The target was the lipoprotein LpqH from Mycobacteriaceae.

Target sequence: MTGSVVYTTAAGNVNIAIGGAATGIAAVLTDANPPEVKSVGLGNVNGVTLGYTSGTGQGNASATKDGSSYKISGTATGVDMANPMSRVNKPFEINVTYP

Starting nanobody, numbered sequentially: EVQLVESGGGLVQPGGSLRLSCAASGRSISGDTLAWYRQAPGKGRELVAGIFSNGNTYYADSVKGRFTISRDNAKNTLYLQMNSLRPEDTAVYYCAAYHSSSGIRVGLSESDFDYWGQGTLVTVSS

Computed backbone of the complex, before any changes:
């Protein structure tokens, strides 16, 4: 993984953007300890736009924070545009450290 | 470096259970993402289950509900409990590990794993 990690906080949320706009990878967490994962976007992976959003019943995600380091993992979901009646599930892991 | 050694394979009848173990040595695996893969005769190696360093798990659809991956960091050991075994589960089972360093991984691709065991054979037949 290359590119910058952009960290912002607003209204009790931590927003993490990874890489440039072309990657499309982002996460929204609460600023609690441990953080709760509100959403994850993984961009397009092999023709499938993968992500997770809390409260949808699709996929799962959890996070841990140790200092300035976040470990986010779970199962992201998406729709294969070639077969839109089927859901795609993929495990994922995001490990980042912000300045 | 870490060394991984699987055990617990054997012959079992359909519907039976086995528990596989993967003992790690050389360093602690508490910060690693771990997985079980299997390779049936004449087929490629496929992901069976994974467990991330933060405890989240993933299962292939073919084993979901029947297999349980777990780890015991105090014993430096990864486990796979296999229940309701079917002839299709016959394969050599491999444990695999990578250190969960900075980065993004999707799919738990075989190429993500740096360390592999030698495998243990599970045969499910009458």
């Amino acid at each position: 993984m290359t590119g910058s990690v952009v960290y912002t906080t607003a209204a009790g949320n931590v927003n993490i953007a990874i890489g440039g706009a072309a990657t499309g990878i982002a996460a929204v967490l609460t600023d609690a300890n441990p953080p709760e994962v509100k959403s994850v976007g993984l961009g397009n992976v092999n023709g499938v736009t993968l992500g997770y959003t809390s409260g949808t019943g699709q996929g799962n995600a959890s996070a841990t924070k140790d200092g300035s380091s976040y470990k986010i993992s779970g199962t992201a979901t998406g729709v294969d545009m070639a077969n839109p009646m089927s859901r795609v599930n993929k495990p994922f892991e995001i490990n980042v450290t912000y300045p | 470096e870490v060394q991984l050694v699987e055990s617990g394979g054997g012959l079992v009848q359909p519907g039976g259970s086995l528990r596989l173990s993967c003992a790690a040595s050389g360093r602690s695996i508490s910060g690693d993402t771990l997985a079980w893969y299997r390779q049936a005769p004449g087929k490629g190696r496929e992901l069976v289950a994974g467990i991330f360093s933060n405890g989240n798990t993933y299962y292939a659809d073919s084993v979901k509900g029947r297999f349980t991956i777990s780890r015991d960091n105090a014993k430096n050991t990864l486990y796979l409990q296999m229940n309701s075994l079917r002839p299709e589960d016959t394969a050599v089972y491999y444990c695999a590990a990578y250190h969960s360093s900075s980065g993004i991984r999707v799919g738990l691709s075989e190429s993500d794993f740096d360390y592999w065991g030698q495998g243990t054979l599970v045969t499910v037949s009458s």

Every structure and binding effect described here was predicted by computation rather than measured.

## Round 1: T33Y and S100I

With T33Y in CDR1 and S100I in CDR3, the nanobody scored far below the start, which remained the running best. Both original residues had hydrogen-bonded to target E93, and the backbone of S100 to target K71. The variant could not be placed reliably. Larger side chains may have crowded a glutamate suited to small hydroxyl partners, but neither mutation could be blamed alone.

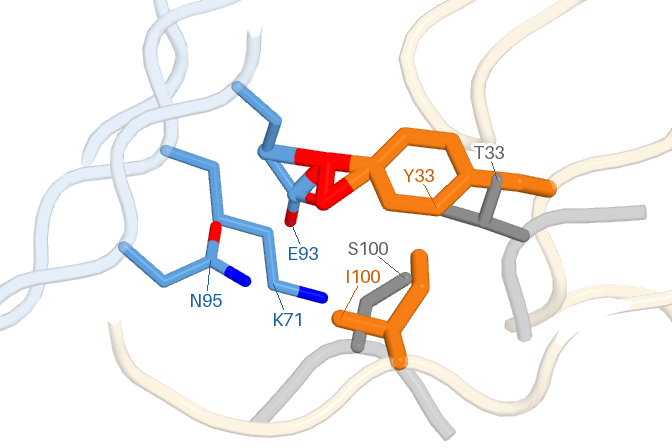
T33Y and S100I near target K71, E93 and N95, with old side chains gray, new ones orange and target residues blue. Only one of the repeated predictions is pictured each time, with dashes for its possible hydrogen bonds; only those that persist from model to model count as bonds in the text.

## Round 2: N54T

Computed binding went up with N54T in CDR2, and this variant became the running best. Threonine kept the hydrogen bond to target S73 and lay against target K71 instead of T64. Nearby, binder N56 gained contact with target G74 but lost its bond to the S73 backbone. The shorter, branched side chain probably fitted this strand better while remaining polar.

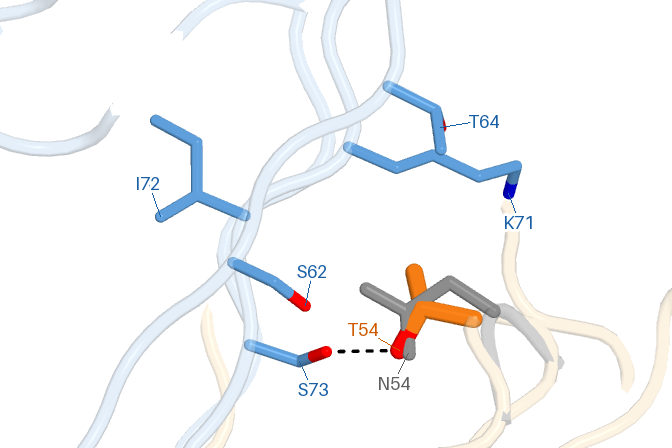
N54T beside target T64, K71 and S73.

## Round 3: V106I

V106I in CDR3 left predicted binding about the same and was not kept. Valine had only grazed a largely hydrophobic target patch including L42, V45 and L50. Isoleucine's extra carbon brought closer contact with L42, but no evident benefit.

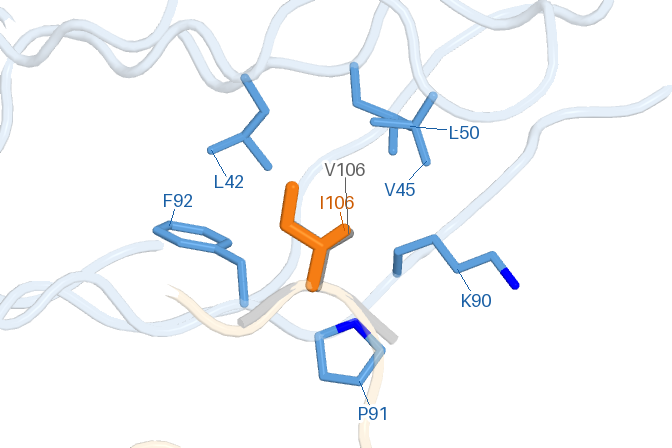
V106I facing target L42, V45, L50 and F92.

## Round 4: N56L and S100N

The predicted effect of N56L with S100N was negative, and both were discarded. Leucine rested against target A61 and S62 but could not make asparagine's hydrogen bonds to S62 and S73. Binder N100 still bonded to target E93, although the backbone bond to target K71 disappeared. Either loss of polar contact could have contributed.

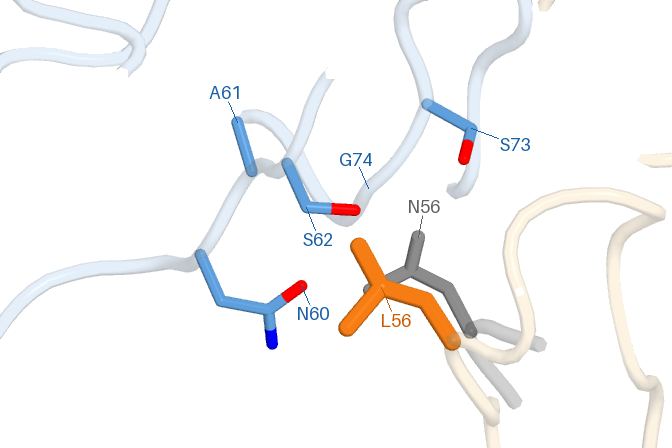
N56L near target A61, S62, S73 and G74.

## Round 5: S102F

The CDR3 mutation S102F scored about level with the running best and was set aside. Serine had scarcely reached target M1 and N95, whereas phenylalanine leaned on target V96. That added hydrophobic contact was apparently not enough to matter.

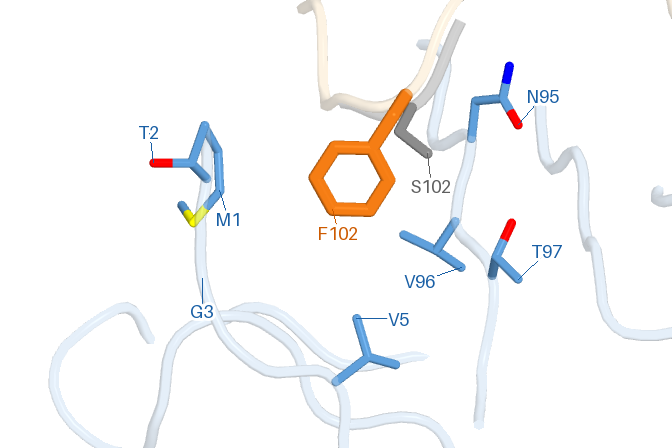
S102F beside target M1, N95 and V96.

## Round 6: R105H

The modelled interaction was essentially unchanged by R105H in CDR3, so arginine stayed. Both residues paired with target E93 through a hydrogen bond between backbones. Such a bond uses no side-chain atoms, which probably explained the tolerance.

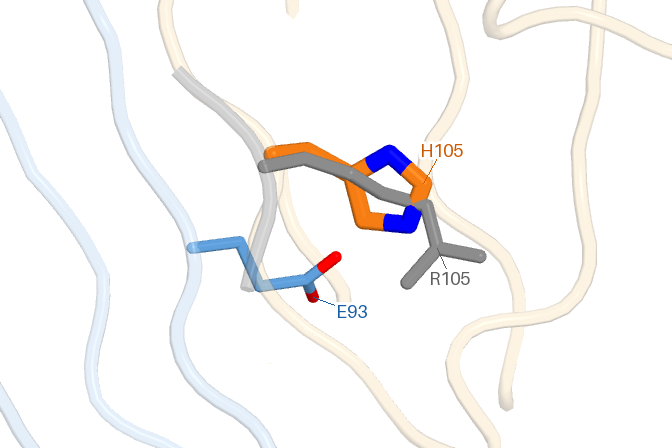
R105H next to target E93.

## Round 7: F52R and R105W

A variant combining F52R in CDR2 with R105W was predicted to bind far more weakly and was dropped. Binder F52 had covered target S73, P91, F92 and E93, while R105 had bonded to the E93 backbone. No dependable model of the new complex emerged. A charge in place of the aromatic ring may have disrupted packing, though the bulky tryptophan could also have interfered.

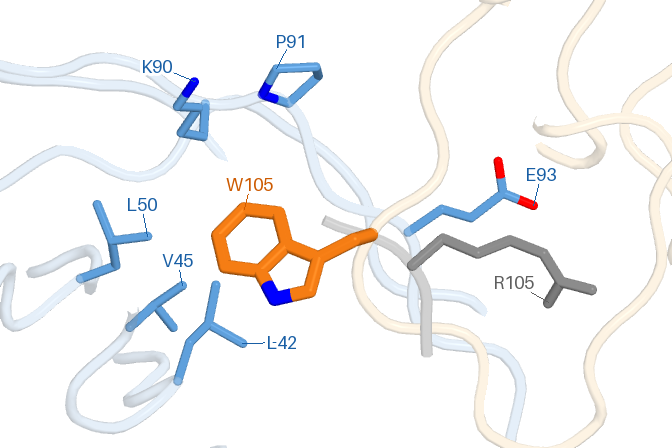
R105W with target L42, V45, P91 and E93.

## Round 8: S100K and G107N

Computed binding went down when S100K and G107N were combined in CDR3, and the running best stood. Lysine lost serine's hydrogen bonds to target K71 and E93, forming no salt bridge despite its positive charge. Binder N107 preserved the backbone bond to target P91 and added contact with K90. The lost bonds suggested position 100 as the cause, although this pair could not establish it.

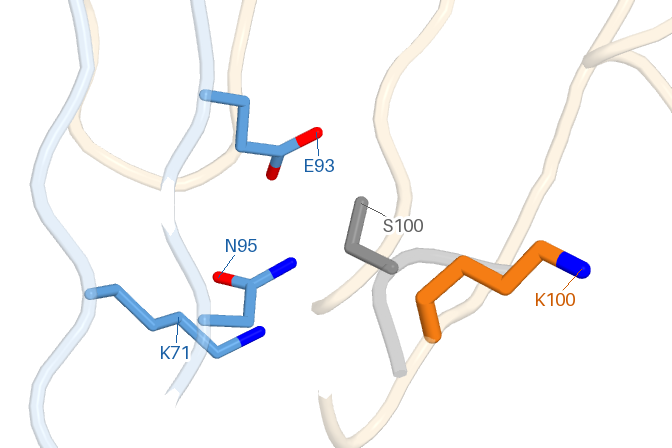
S100K among target K71, E93 and N95.

## Round 9: N56S and S102L

Together, N56S and S102L scored far above the running best, and both were carried forward. Serine gave up the hydrogen bond to target S62, kept one to S73 and added bonds to the backbone of S73 and G74. Around it, binder F52 gained contact with target G74, and binder T54 with target S62 and A63. Leucine settled against target N95 and V96, where the old serine had made little contact.

The smaller residue at 56 may have let CDR2 sit closer to the target's strands. Neither mutation was tested alone, so their shares were unclear from this round.

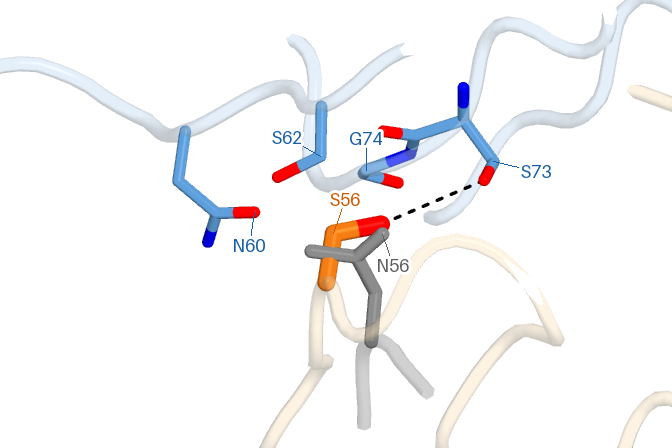
N56S alongside target S62, S73 and G74.

## Round 10: T57V

T57V in CDR2 had a neutral predicted effect and was not adopted. The hydrogen bonds to target N60 and T75 came from the binder's backbone and survived the swap. Valine has nearly the shape of threonine, so the hydroxyl appeared dispensable.

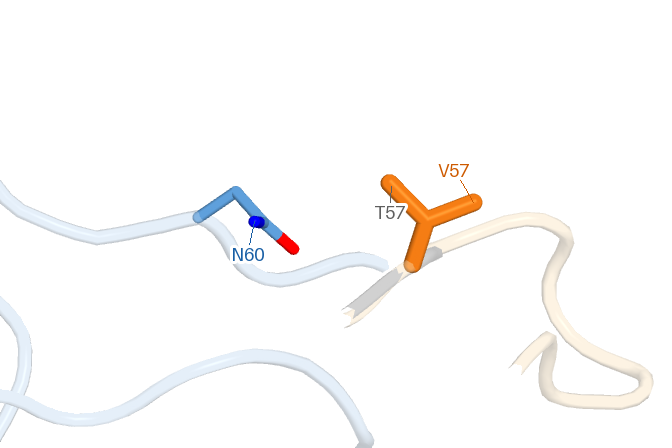
T57V beside target N60.

## Round 11: T33E and G103K

The modelled interaction got much weaker with T33E and the CDR3 mutation G103K, and neither was retained. Binder T33 had hydrogen-bonded to target E93, and G103 had paired backbones with target N95. The variant's position was too uncertain to assign contacts. Glutamate may have repelled E93, and lysine may not have fitted where glycine allowed a close approach.

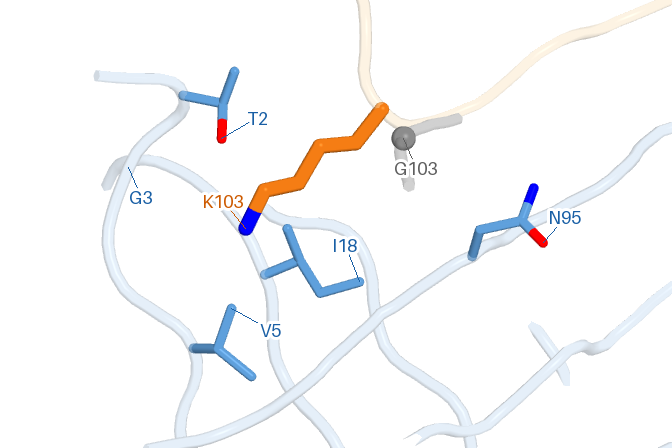
G103K near target V5, I18 and N95.

## Round 12: S53T and S56T

The CDR2 pair S53T and S56T scored below the running best and was rejected. Position 53 only brushed target K71 with either residue. Binder T56 bonded to target S62 and still touched S73 and G74, but lost serine's hydrogen bonds to them. The contacts that binder F52 and T54 had gained in round 9 also vanished, and new bonds from binder S100 to target K71 did not compensate. The extra methyl at 56 plausibly held the loop away, though S53T may have contributed.

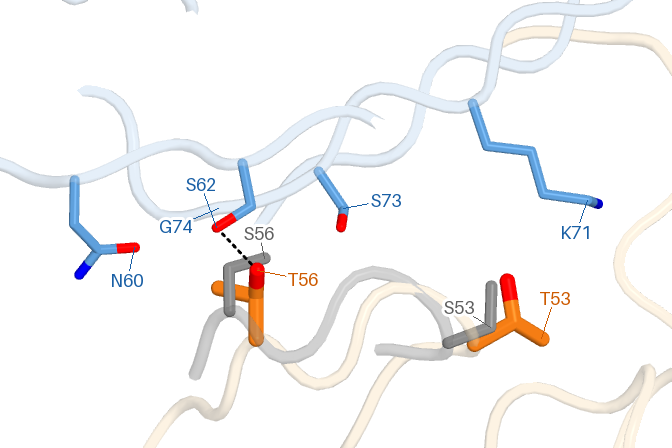
S53T and S56T with target S62, K71, S73 and G74.

## Round 13: L102I

Computed binding held steady with L102I, so leucine remained. Isoleucine lay against the same target residues, N95 and V96, suggesting that this spot was indifferent to where the side chain branched.

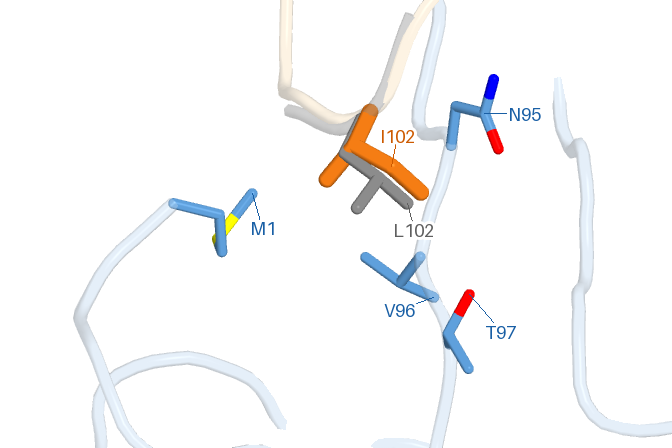
L102I beside target N95, V96 and T97.

## Round 14: Y58F

With Y58F in CDR2, the nanobody was predicted to bind about as tightly as before, and tyrosine was kept. Phenylalanine maintained contact with target T75, K90 and P91 and also reached N89. The ring therefore seemed to supply the packing without help from the hydroxyl.

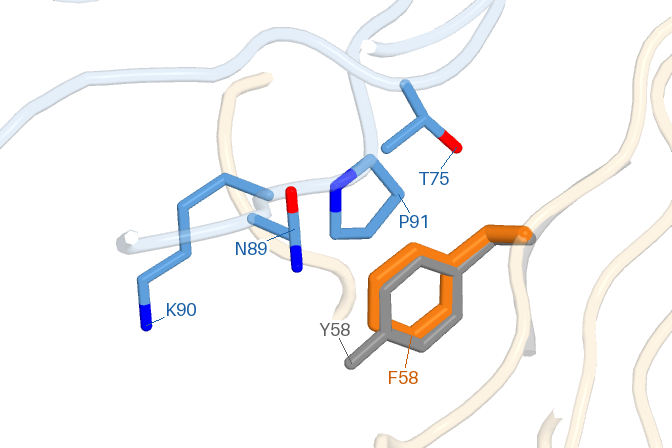
Y58F with target T75, N89, K90 and P91.

## Round 15: L102T

L102T made no appreciable difference to the modelled interaction and was not carried forward. Threonine gave up leucine's packing, only skimming target N95 and T97, while binder S100 gained a backbone bond to target K71. This tolerance suggested that N56S had supplied much of the gain in round 9.

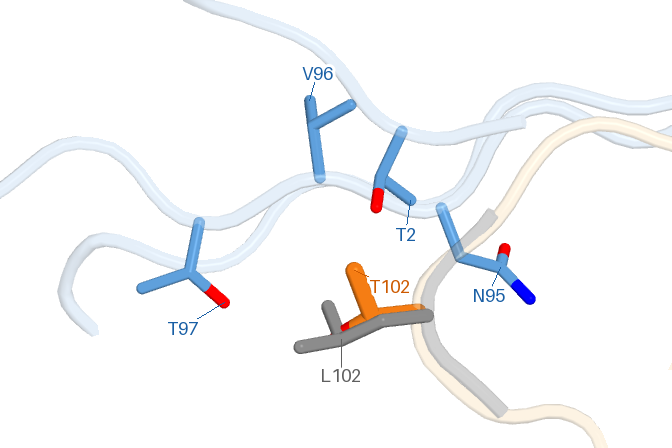
L102T near target N95, V96 and T97.

## Round 16: Y98F

Y98F in CDR3 scored on a par with the running best, which stayed in place. Removing the hydroxyl eliminated a hydrogen bond to target E93. That bond seemed expendable, perhaps because binder T33 and S100 also served the same glutamate.

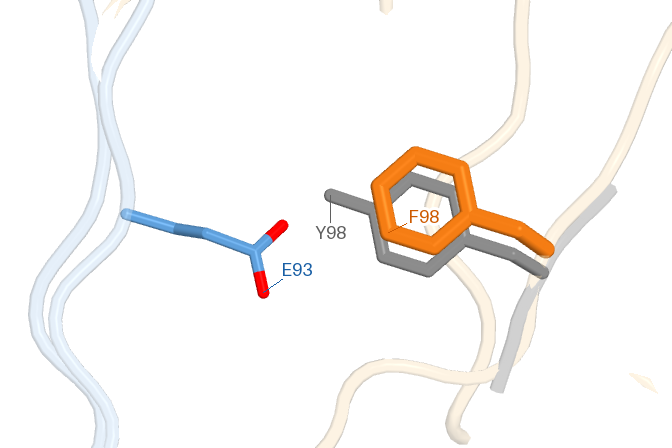
Y98F next to target E93.

## Round 17: S100R

S100R had a negative predicted effect, so serine was retained. Arginine lost the hydrogen bond to target E93 and made only glancing contact with E93 and N95. As with lysine earlier, the long side chain probably could not direct its charge toward a partner within serine's short reach.

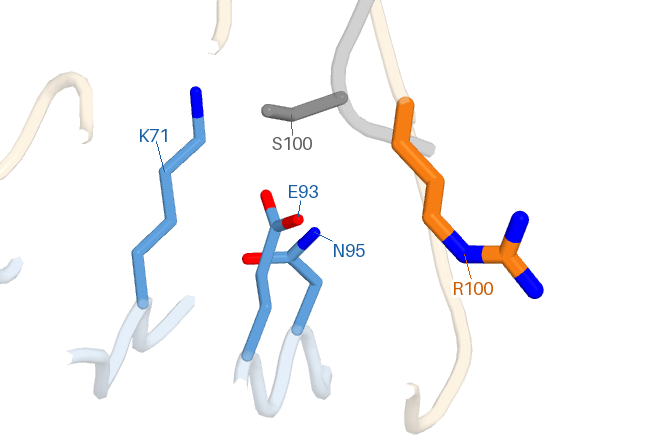
S100R among target K71, E93 and N95.

## The resulting design

The best design overall came from round 9 and carried N54T, N56S and S102L. It was predicted to bind far more tightly than the start, with moderate confidence in the modelled interface.

Final sequence: EVQLVESGGGLVQPGGSLRLSCAASGRSISGDTLAWYRQAPGKGRELVAGIFSTGSTYYADSVKGRFTISRDNAKNTLYLQMNSLRPEDTAVYYCAAYHSSLGIRVGLSESDFDYWGQGTLVTVSS

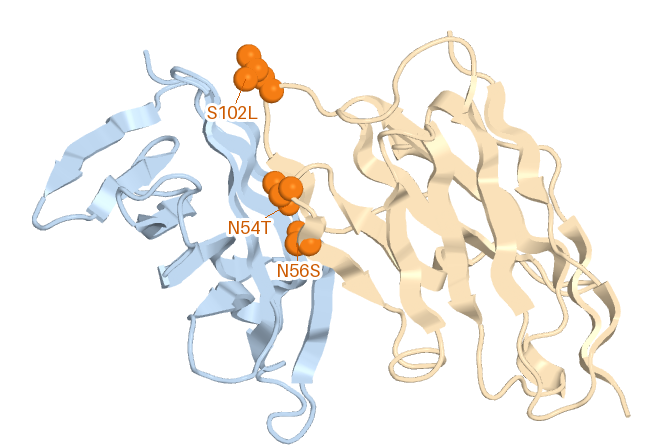
The final complex, with the target pale blue, the binder pale orange and the side chains changed by N54T, N56S and S102L as orange spheres.

Against LpqH, the predictions favored small hydroxyl side chains where CDR2 met target S73 and G74: threonine at binder position 54 and serine at 56. They also favored keeping binder T33 and S100 beside target E93, and the aromatic F52 over target P91 and F92, although T33 and F52 were changed only in pairs. Binder G103, R105 and G107 paired backbones with target N95, E93 and P91, while the untested I104 and L108 added hydrophobic packing.

Binder positions 57, 58, 98 and 106 tolerated conservative changes, 105 accepted histidine, and 102 accepted varied side chains. The predictions argued against larger or charged residues at 33 and 100, branched residues at 56, and charges at 52 or 103, with most of that evidence coming from paired mutations. Overall, they favored compact polar side chains that left room for close backbone contact with the target's strands.